# Mutations at the interface of a minibinder and a GIY-YIG endonuclease

The binder covers a surface formed by a short strand, neighbouring loops and helical segments rich in lysine and arginine. This surface belongs to a predicted endonuclease of the GIY-YIG superfamily from Gammaproteobacteria, and the 73-residue minibinder meets it mainly through its own strands. All structures and binding outcomes here come from computation, not from measurement.

Target sequence: MLSPWFVYMVRTRQDTLYTGVTTDVDRRFSEHCQGGSKSARYLRGKAPLTLAWHQVVASKQQAMQLEYRVKRLPRRTKDKLVLGLLHLGDLFPEINLDSQVLEMGKSVE

Starting binder: MKKEITVKEDKEEGYIEIDMPGKDQISMDYDPEKDRWYVELFFVDEGDESFWVPAKYFPKFKEKLIKALEESQ

Co-folded model of the target and the binder:
Amino acid sequence: MLSPWFVYMVRTRQDTLYTGVTTDVDRRFSEHCQGGSKSARYLRGKAPLTLAWHQVVASKQQAMQLEYRVKRLPRRTKDKLVLGLLHLGDLFPEINLDSQVLEMGKSVE
Amino acid sequence: MKKEITVKEDKEEGYIEIDMPGKDQISMDYDPEKDRWYVELFFVDEGDESFWVPAKYFPKFKEKLIKALEESQ
Repeated sequence: MLSPWFVYMVRTRQDTLYTGVTTDVDRRFSEHCQGGSKSARYLRGKAPLTLAWHQVVASKQQAMQLEYRVKRLPRRTKDKLVLGLLHLGDLFPEINLDSQVLEMGKSVE
Repeated sequence: MKKEITVKEDKEEGYIEIDMPGKDQISMDYDPEKDRWYVELFFVDEGDESFWVPAKYFPKFKEKLIKALEESQ
């Protein structure tokens, strides 16, 4: 059985948003918070961090595709994802056609 | 030679997108609540960066950035 994949966003102390992908959001976020060699270079020194948003996706390939597209969204659109005012299905209907998950992206702030 | 950058601007919404050769991109998005611009750099070979620019500095920042990119063609 394959592990699920997620696209997620982390908010920094400076109120910037970092986008990444993982198979385990809690583990990856903990690695970022610890600030060591497993933490993304962009996030080091920018604590406190918060896990602002995450979304399960259908495959690794879809996760990487969505990471590229989500990180390039205008900041106002990223904010709407975080607030639950938009969902990935609203922005990228072609990406979710074959494995539509009704569970919406989750804000954890 | 011809310029390779494309600047797309929505002045009413406060959004600017600069597309460069090799899929490099810069985007800038206005936040009216805090009166500042979110600047994101997407350089394929160098990595991504993001930061805020207060609105009072943004007009000159934008002018010089675009001029520098156009002159680098």

Each step mutates the parent sequence, meaning the best binder so far, and is compared with it.

## Step 1. W52A

Binder Trp52 hydrogen-bonds to the backbone of target Gln14 and Asp15 and rests against Arg75. With alanine here, the design ranks far lower. No reliable bound arrangement emerges, probably because a methyl group replaces neither the indole's surface nor its hydrogen-bond donor.

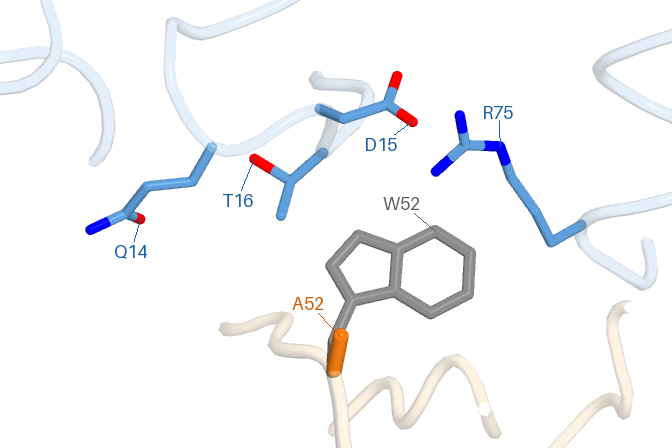
W52A beside target Gln14, Asp15, Thr16 and Arg75, with the old side chain gray, the new one orange and target residues blue. Only one of the repeated predictions is pictured each time, with dashes for its possible hydrogen bonds; the text follows the consensus of the predictions, so the two can differ.

## Step 2. W52Y

The same tryptophan, which spans target Gln14, Asp15 and Arg75, becomes tyrosine. The variant is expected to be a weaker binder. Tyrosine hydrogen-bonds to target Arg75 and the Asp15 backbone but loses Gln14, suggesting that a smaller aromatic ring is only a partial substitute.

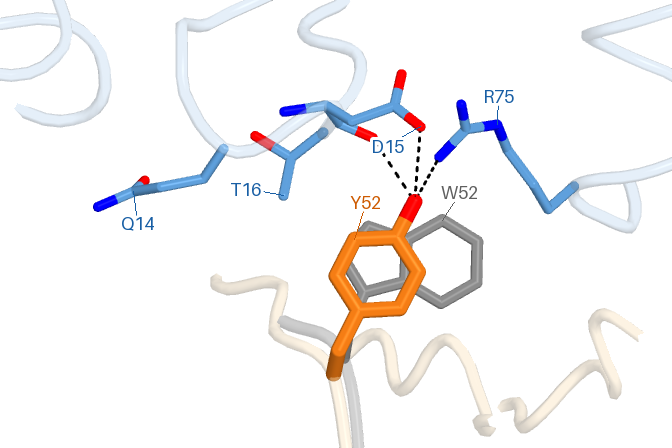
W52Y with target Gln14, Asp15, Thr16 and Arg75.

## Step 3. D29V

Binder Asp29 hydrogen-bonds to the backbone of target Arg75 and Arg76 and forms a salt bridge with Arg76. Valine in its place ranks far lower. It lies against target Pro74, and the binder's Gly14 backbone loses its bond to Arg76. The likely cost is that a hydrocarbon can neither accept hydrogen bonds nor pair with arginine.

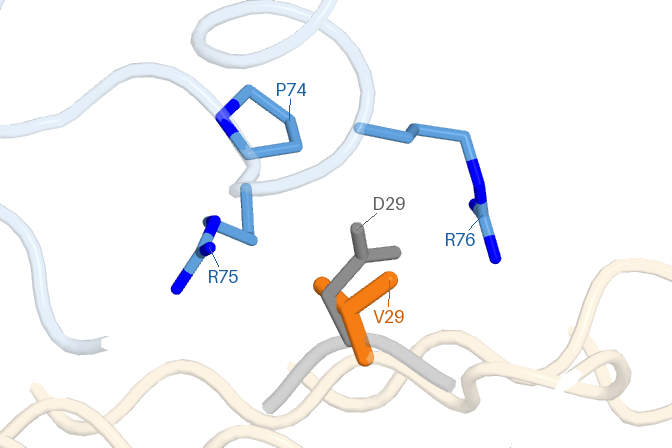
D29V next to target Pro74, Arg75 and Arg76.

## Step 4. E13S, D29L, K34M, Y38Q

Binder Glu13 and Asp29 pair with target Arg76, and binder Lys34 grazes target Asp15. Binder Tyr38 contacts target Thr16, Arg75 and the Leu17 backbone. The combined mutations rank far lower, with no dependable pose. Removing the acids around Arg76 is a plausible cause, though no mutation is isolated.

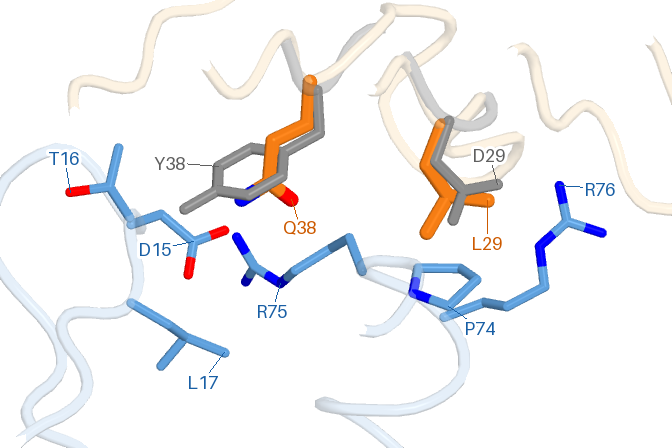
D29L and Y38Q overlaid on the parent pose, near target Thr16, Leu17, Arg75 and Arg76.

## Step 5. G14Y, Y15I, D29Q, W52Y

In the binder, Gly14 and Asp29 bond to target Arg76, Tyr15 covers target Pro74, and Trp52 bonds to target Gln14 and Asp15. A much weaker binder is expected, and its placement is uncertain. W52Y is unfavorable alone, and the mutations around Arg76 may add to the loss.

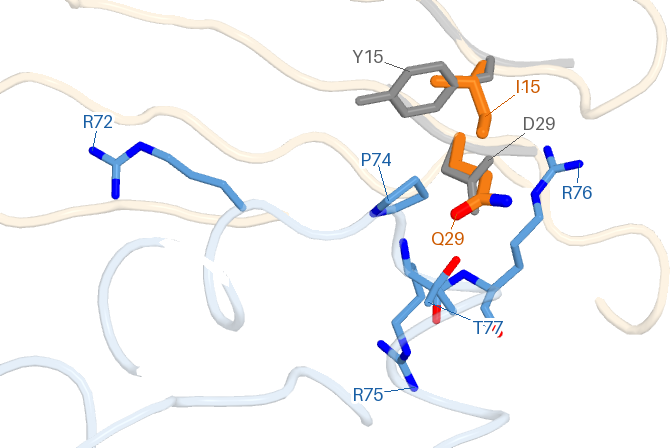
D29Q and Y15I overlaid on the parent pose, near target Pro74, Arg75 and Arg76.

## Step 6. S50A

Alanine removes the hydroxyl through which binder Ser50 bonds to target Tyr42. The design ranks higher and becomes the parent sequence. Ala50 sits against target Thr16, so a small nonpolar contact may be worth more here than a hydrogen bond that competes with water.

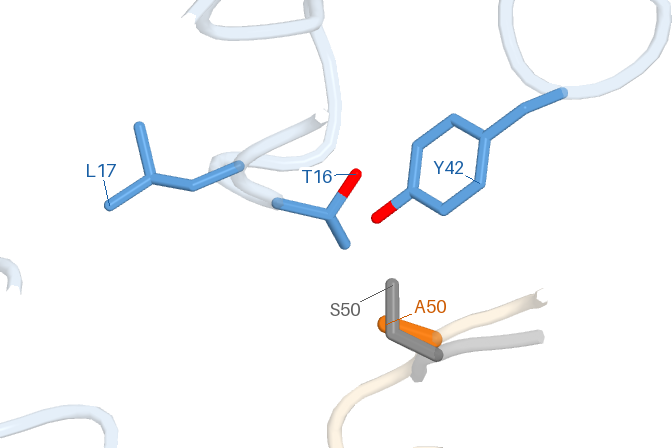
S50A among target Thr16, Leu17 and Tyr42.

## Step 7. D48P

Proline replaces binder Asp48, the salt-bridge partner of target Lys71. This variant ranks lower. Pro48 only brushes target Tyr42, and binder Glu49 loses a salt bridge to target Lys46. The lost charge pairs seem to outweigh a new bond from the binder's Ala50 backbone to Tyr42.

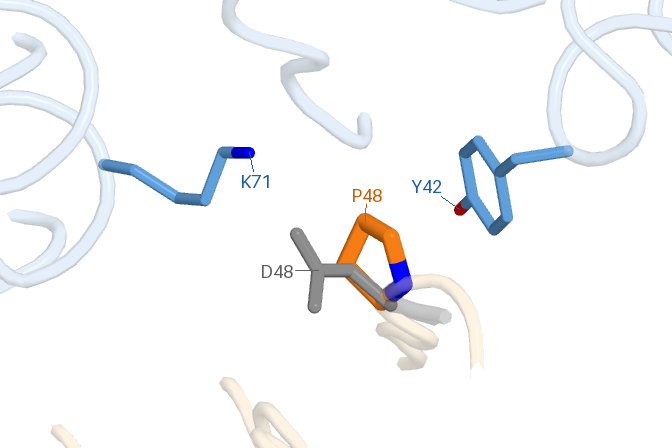
D48P with target Tyr42 and Lys71.

## Step 8. E13N, D48W, E49V, W52K

Binder Glu13, Asp48 and Glu49 pair with target Arg76, Lys71 and Lys46, respectively, while binder Trp52 lies on target Arg75. The variant ranks far lower and cannot be placed reliably. Removing acids and adding lysine probably suits this basic surface poorly, as does losing the indole.

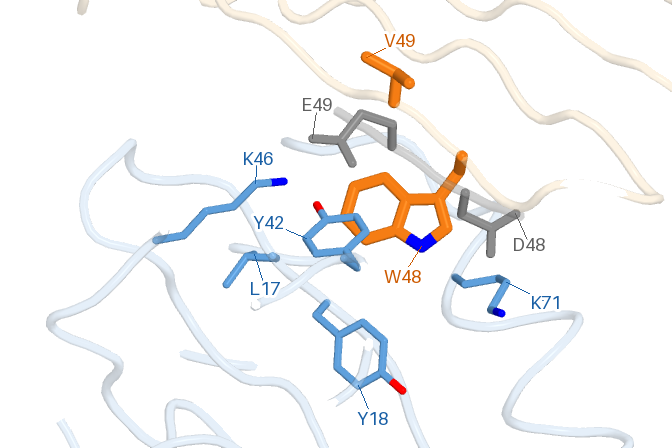
D48W and E49V overlaid on the parent pose, near target Tyr42, Lys46 and Lys71.

## Step 9. F42S

Binder Phe42 lies across target Lys71 and Arg72. Serine here is expected to give a weaker binder. It retains only the Arg72 contact, apparently being too short to cover both. Gains elsewhere, including a bond from the binder's Lys23 backbone to Arg72, do not compensate.

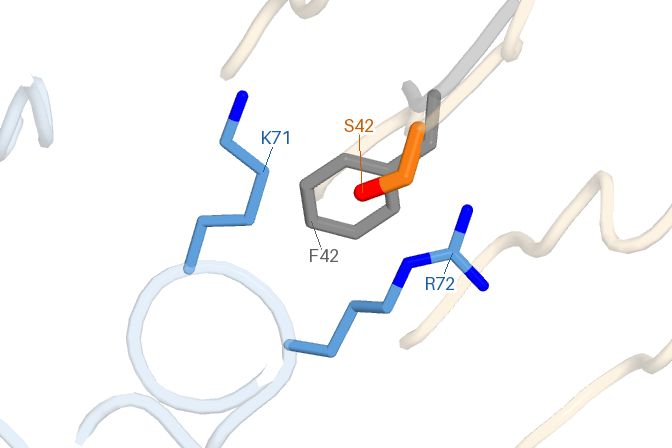
F42S beside target Lys71 and Arg72.

## Step 10. F42D

Aspartate now replaces the ring that covers target Lys71 and Arg72. The ranking is essentially unchanged, and the parent sequence keeps Phe42. Asp42 forms salt bridges with both target residues, suggesting that charge pairing can offset lost nonpolar contact.

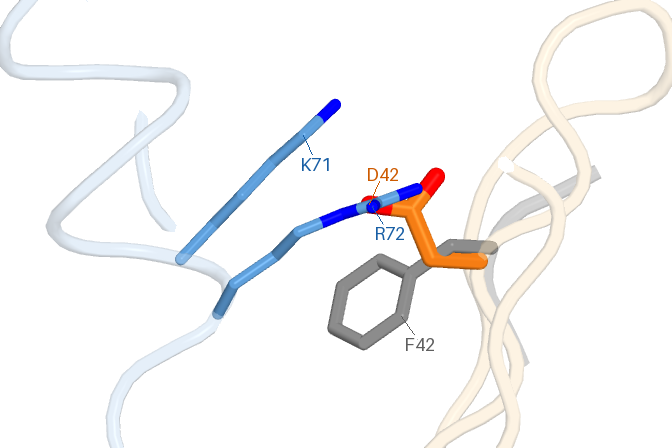
F42D beside target Lys71 and Arg72.

## Step 11. Y15L, Y30W, K34N, A50S

Binder Tyr15 and Ala50 rest on target Pro74 and Thr16, while binder Tyr30 and Lys34 skim target Arg76 and Asp15. Together these mutations rank far lower, leaving no trustworthy pose. A50S reverses a favorable mutation, but its share of the loss is unknown.

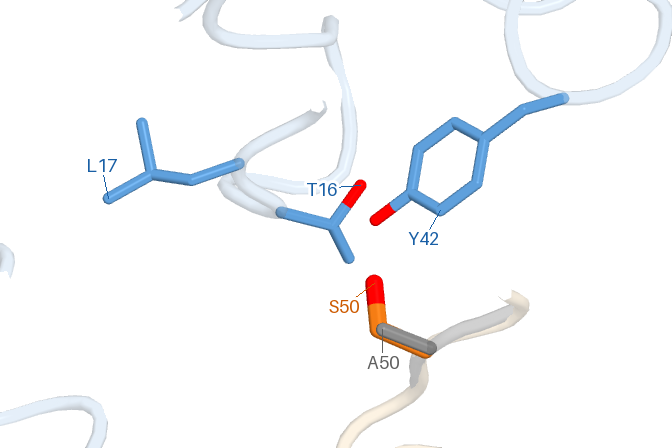
A50S overlaid on the parent pose, near target Thr16, Leu17 and Tyr42.

## Step 12. F42W

Tryptophan enlarges the binder's ring over target Lys71 and Arg72. The result ranks lower. Both contacts persist, and the binder's Tyr30 backbone gains a bond to target Arg76, so the contacts do not explain the decline.

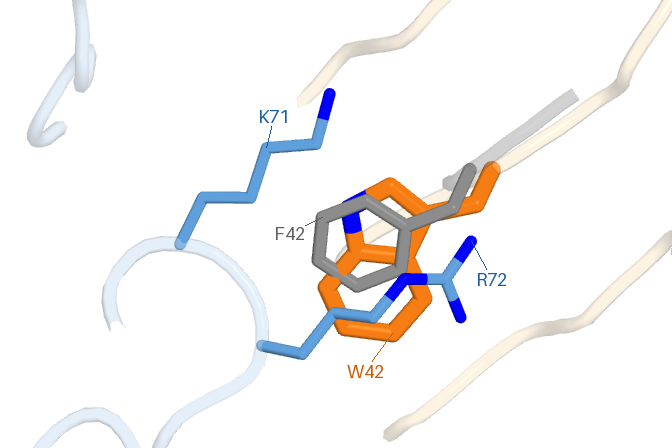
F42W with target Lys71 and Arg72.

## Step 13. F42L

Binder Phe42, against target Lys71 and Arg72, becomes leucine. This design is expected to be a stronger binder and is the new parent sequence. Leucine keeps both contacts, while binder Lys23 gains a backbone bond to Arg72 and binder Asp48 meets target Tyr42. A smaller nonpolar group may let its neighbours settle more favorably.

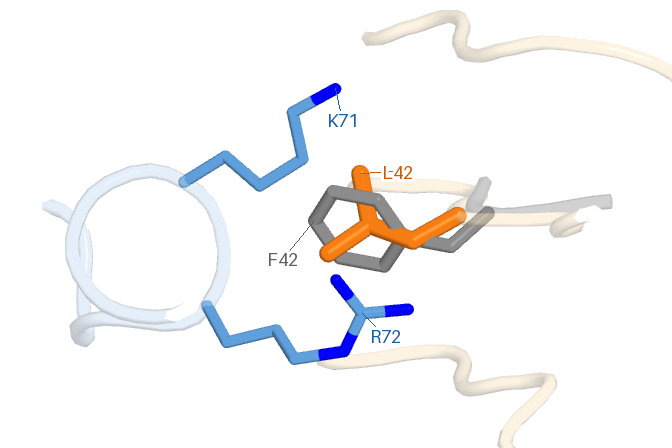
F42L with target Lys71 and Arg72.

## Step 14. D29K, Y30W, E46K, D48Y

Binder Asp29 and Tyr30 bond to target Arg76, the binder's Glu46 backbone bonds to target Arg41, and binder Asp48 contacts target Tyr42 and Lys71. The variant ranks far lower, with its position unresolved. Repulsion is a likely contributor, particularly from a lysine facing Arg76.

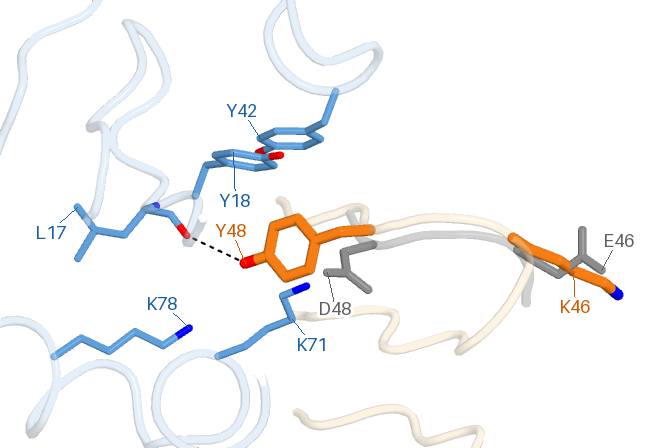
D48Y and E46K with target Leu17, Tyr18, Tyr42, Lys71 and Lys78.

## Step 15. Y15R, I26V, L42F, D48Y

In the binder, Tyr15 touches target Pro74, Leu42 covers target Lys71 and Arg72, and Asp48 contacts target Tyr42 and Lys71. Binder Ile26 makes no lasting contact. The combination ranks higher and is carried forward whole.

Binder Tyr48 bonds to the target's Leu17 backbone and nestles among Tyr18, Tyr42 and Lys71. Binder Arg15 keeps the Pro74 contact and bonds to the target's Arg72 backbone, while binder Phe42 covers the same residues as leucine. Some backbone bonds to target Arg72 and Arg76 disappear. The broader reach of Tyr48 and Arg15 may explain the gain, but neither is tested alone.

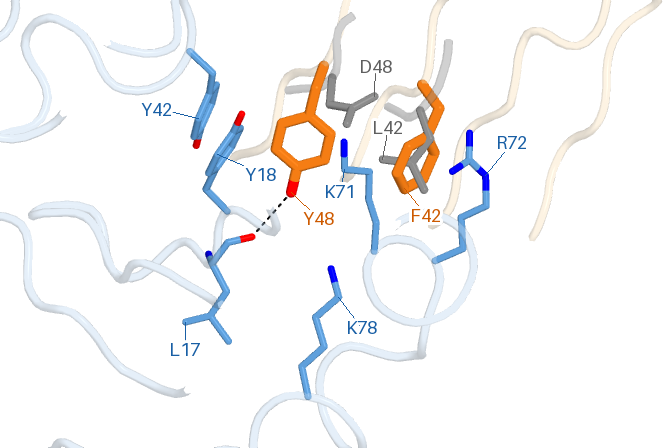
D48Y and L42F with target Leu17, Tyr18, Tyr42, Lys71 and Arg72.

## Step 16. E40Q

Binder Glu40 forms a salt bridge with target Lys78, and glutamine offers a similar shape without the charge. A weaker binder is expected. Gln40 still hydrogen-bonds to Lys78, which suggests that the charge itself matters.

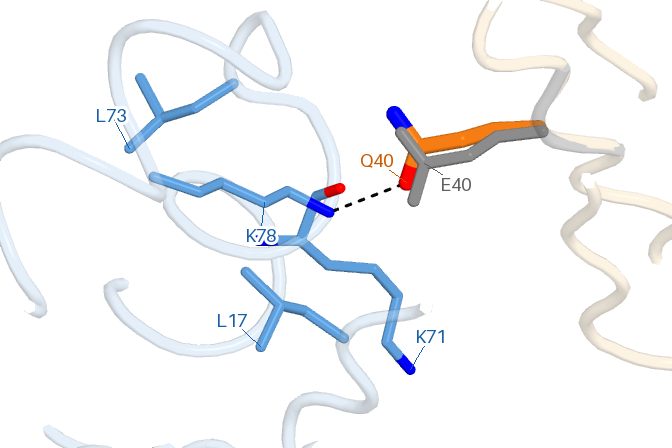
E40Q among target Leu17, Lys71, Leu73 and Lys78.

## Step 17. F42Q

Glutamine replaces binder Phe42 over target Lys71 and Arg72. The design ranks about level, and the parent sequence stays. Gln42 keeps both contacts and bonds to the Lys71 backbone, perhaps balancing a lost bond between binder Gln25 and target Arg72.

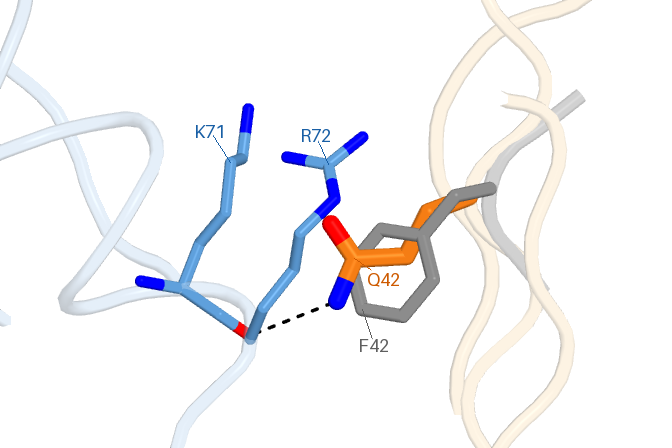
F42Q next to target Lys71 and Arg72.

## Step 18. E13I, R36K, Y38M, E49F

Binder Glu13 and Arg36 pair with target Arg76 and Asp15. Binder Tyr38 contacts target Thr16, Leu17 and Arg75, and binder Glu49 leans on target Tyr42. Mutated together, they give a far lower ranking and no credible pose. Lost acids and the missing tyrosine hydroxyl could both contribute.

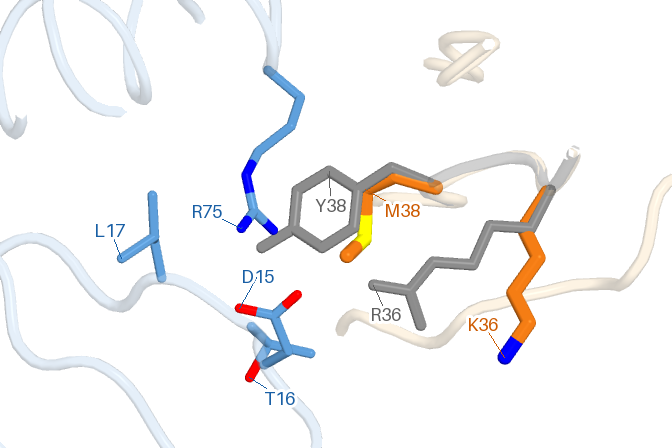
Y38M and R36K overlaid on the parent pose, near target Asp15, Thr16, Leu17 and Arg75.

## Step 19. E40M, Y48D, A50S, A55S

Binder Glu40 pairs with target Lys78, and binder Tyr48 contacts target Leu17, Tyr18, Tyr42 and Lys71. Binder Ala50 meets target Thr16 and Tyr42, whereas binder Ala55 has no consistent partner. The variant is expected to be a much weaker binder.

The pose shifts, and binder Met40 makes only glancing contact. Binder Asp48 and Ser50 return to their earlier partners, target Lys71 and Tyr42. The drop fits the preferences already seen at positions 40 and 50, although the effects cannot be separated.

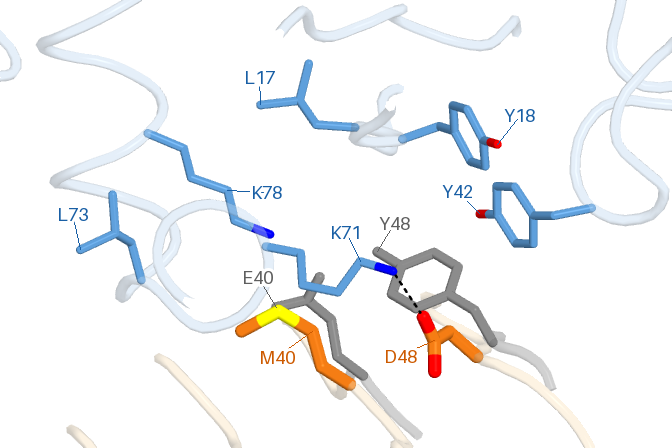
Y48D and E40M with target Leu17, Tyr18, Tyr42, Lys71 and Lys78.

## The highest-ranked design

The design from step 15 is best overall and ranks far higher than the start, from which it differs by Y15R, I26V, D48Y and S50A. Its interface is predicted with confidence.

Final binder: MKKEITVKEDKEEGRIEIDMPGKDQVSMDYDPEKDRWYVELFFVDEGYEAFWVPAKYFPKFKEKLIKALEESQ

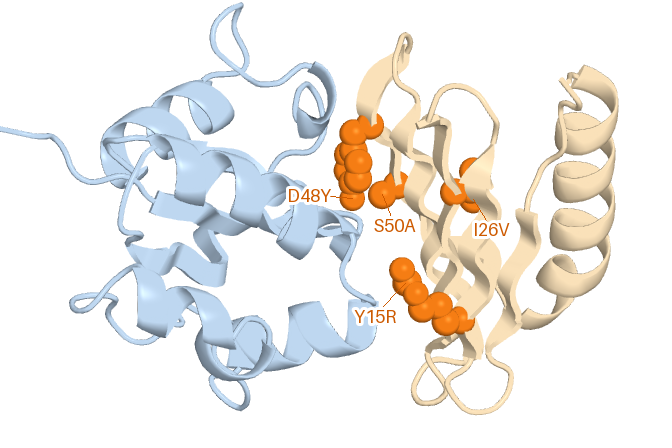
The final complex, with the target pale blue, the binder pale orange and side chains that differ from the start as orange spheres.

## What the target wants from a binder

The predictions favor acids facing the target's basic residues. Single mutations support binder Asp29, at the target's Arg75 backbone, and binder Glu40, opposite target Lys78. The salt bridges from binder Glu13 and Arg36 to target Arg76 and Asp15 also persist, but are altered only in combinations.

Along the target backbone from Gln14 to Leu17, the favored side chains are aromatic and able to donate a hydrogen bond. Binder Trp52 is the clearest case, outranking both tyrosine and alanine. Binder Tyr38 and Tyr48 follow the same pattern, though their support, like that for Arg15, comes from grouped mutations. At binder position 50, alanine against target Thr16 is preferred to serine.

Binder position 42 is more tolerant and appears to need a side chain that engages both target Lys71 and Arg72. Leucine outranks phenylalanine in the direct comparison, aspartate and glutamine roughly match phenylalanine, and serine and tryptophan rank below it.

Overall, the predictions argue against neutralizing binder Asp29 or Glu40, shrinking Trp52, putting proline at position 48, or replacing several polar anchors at once.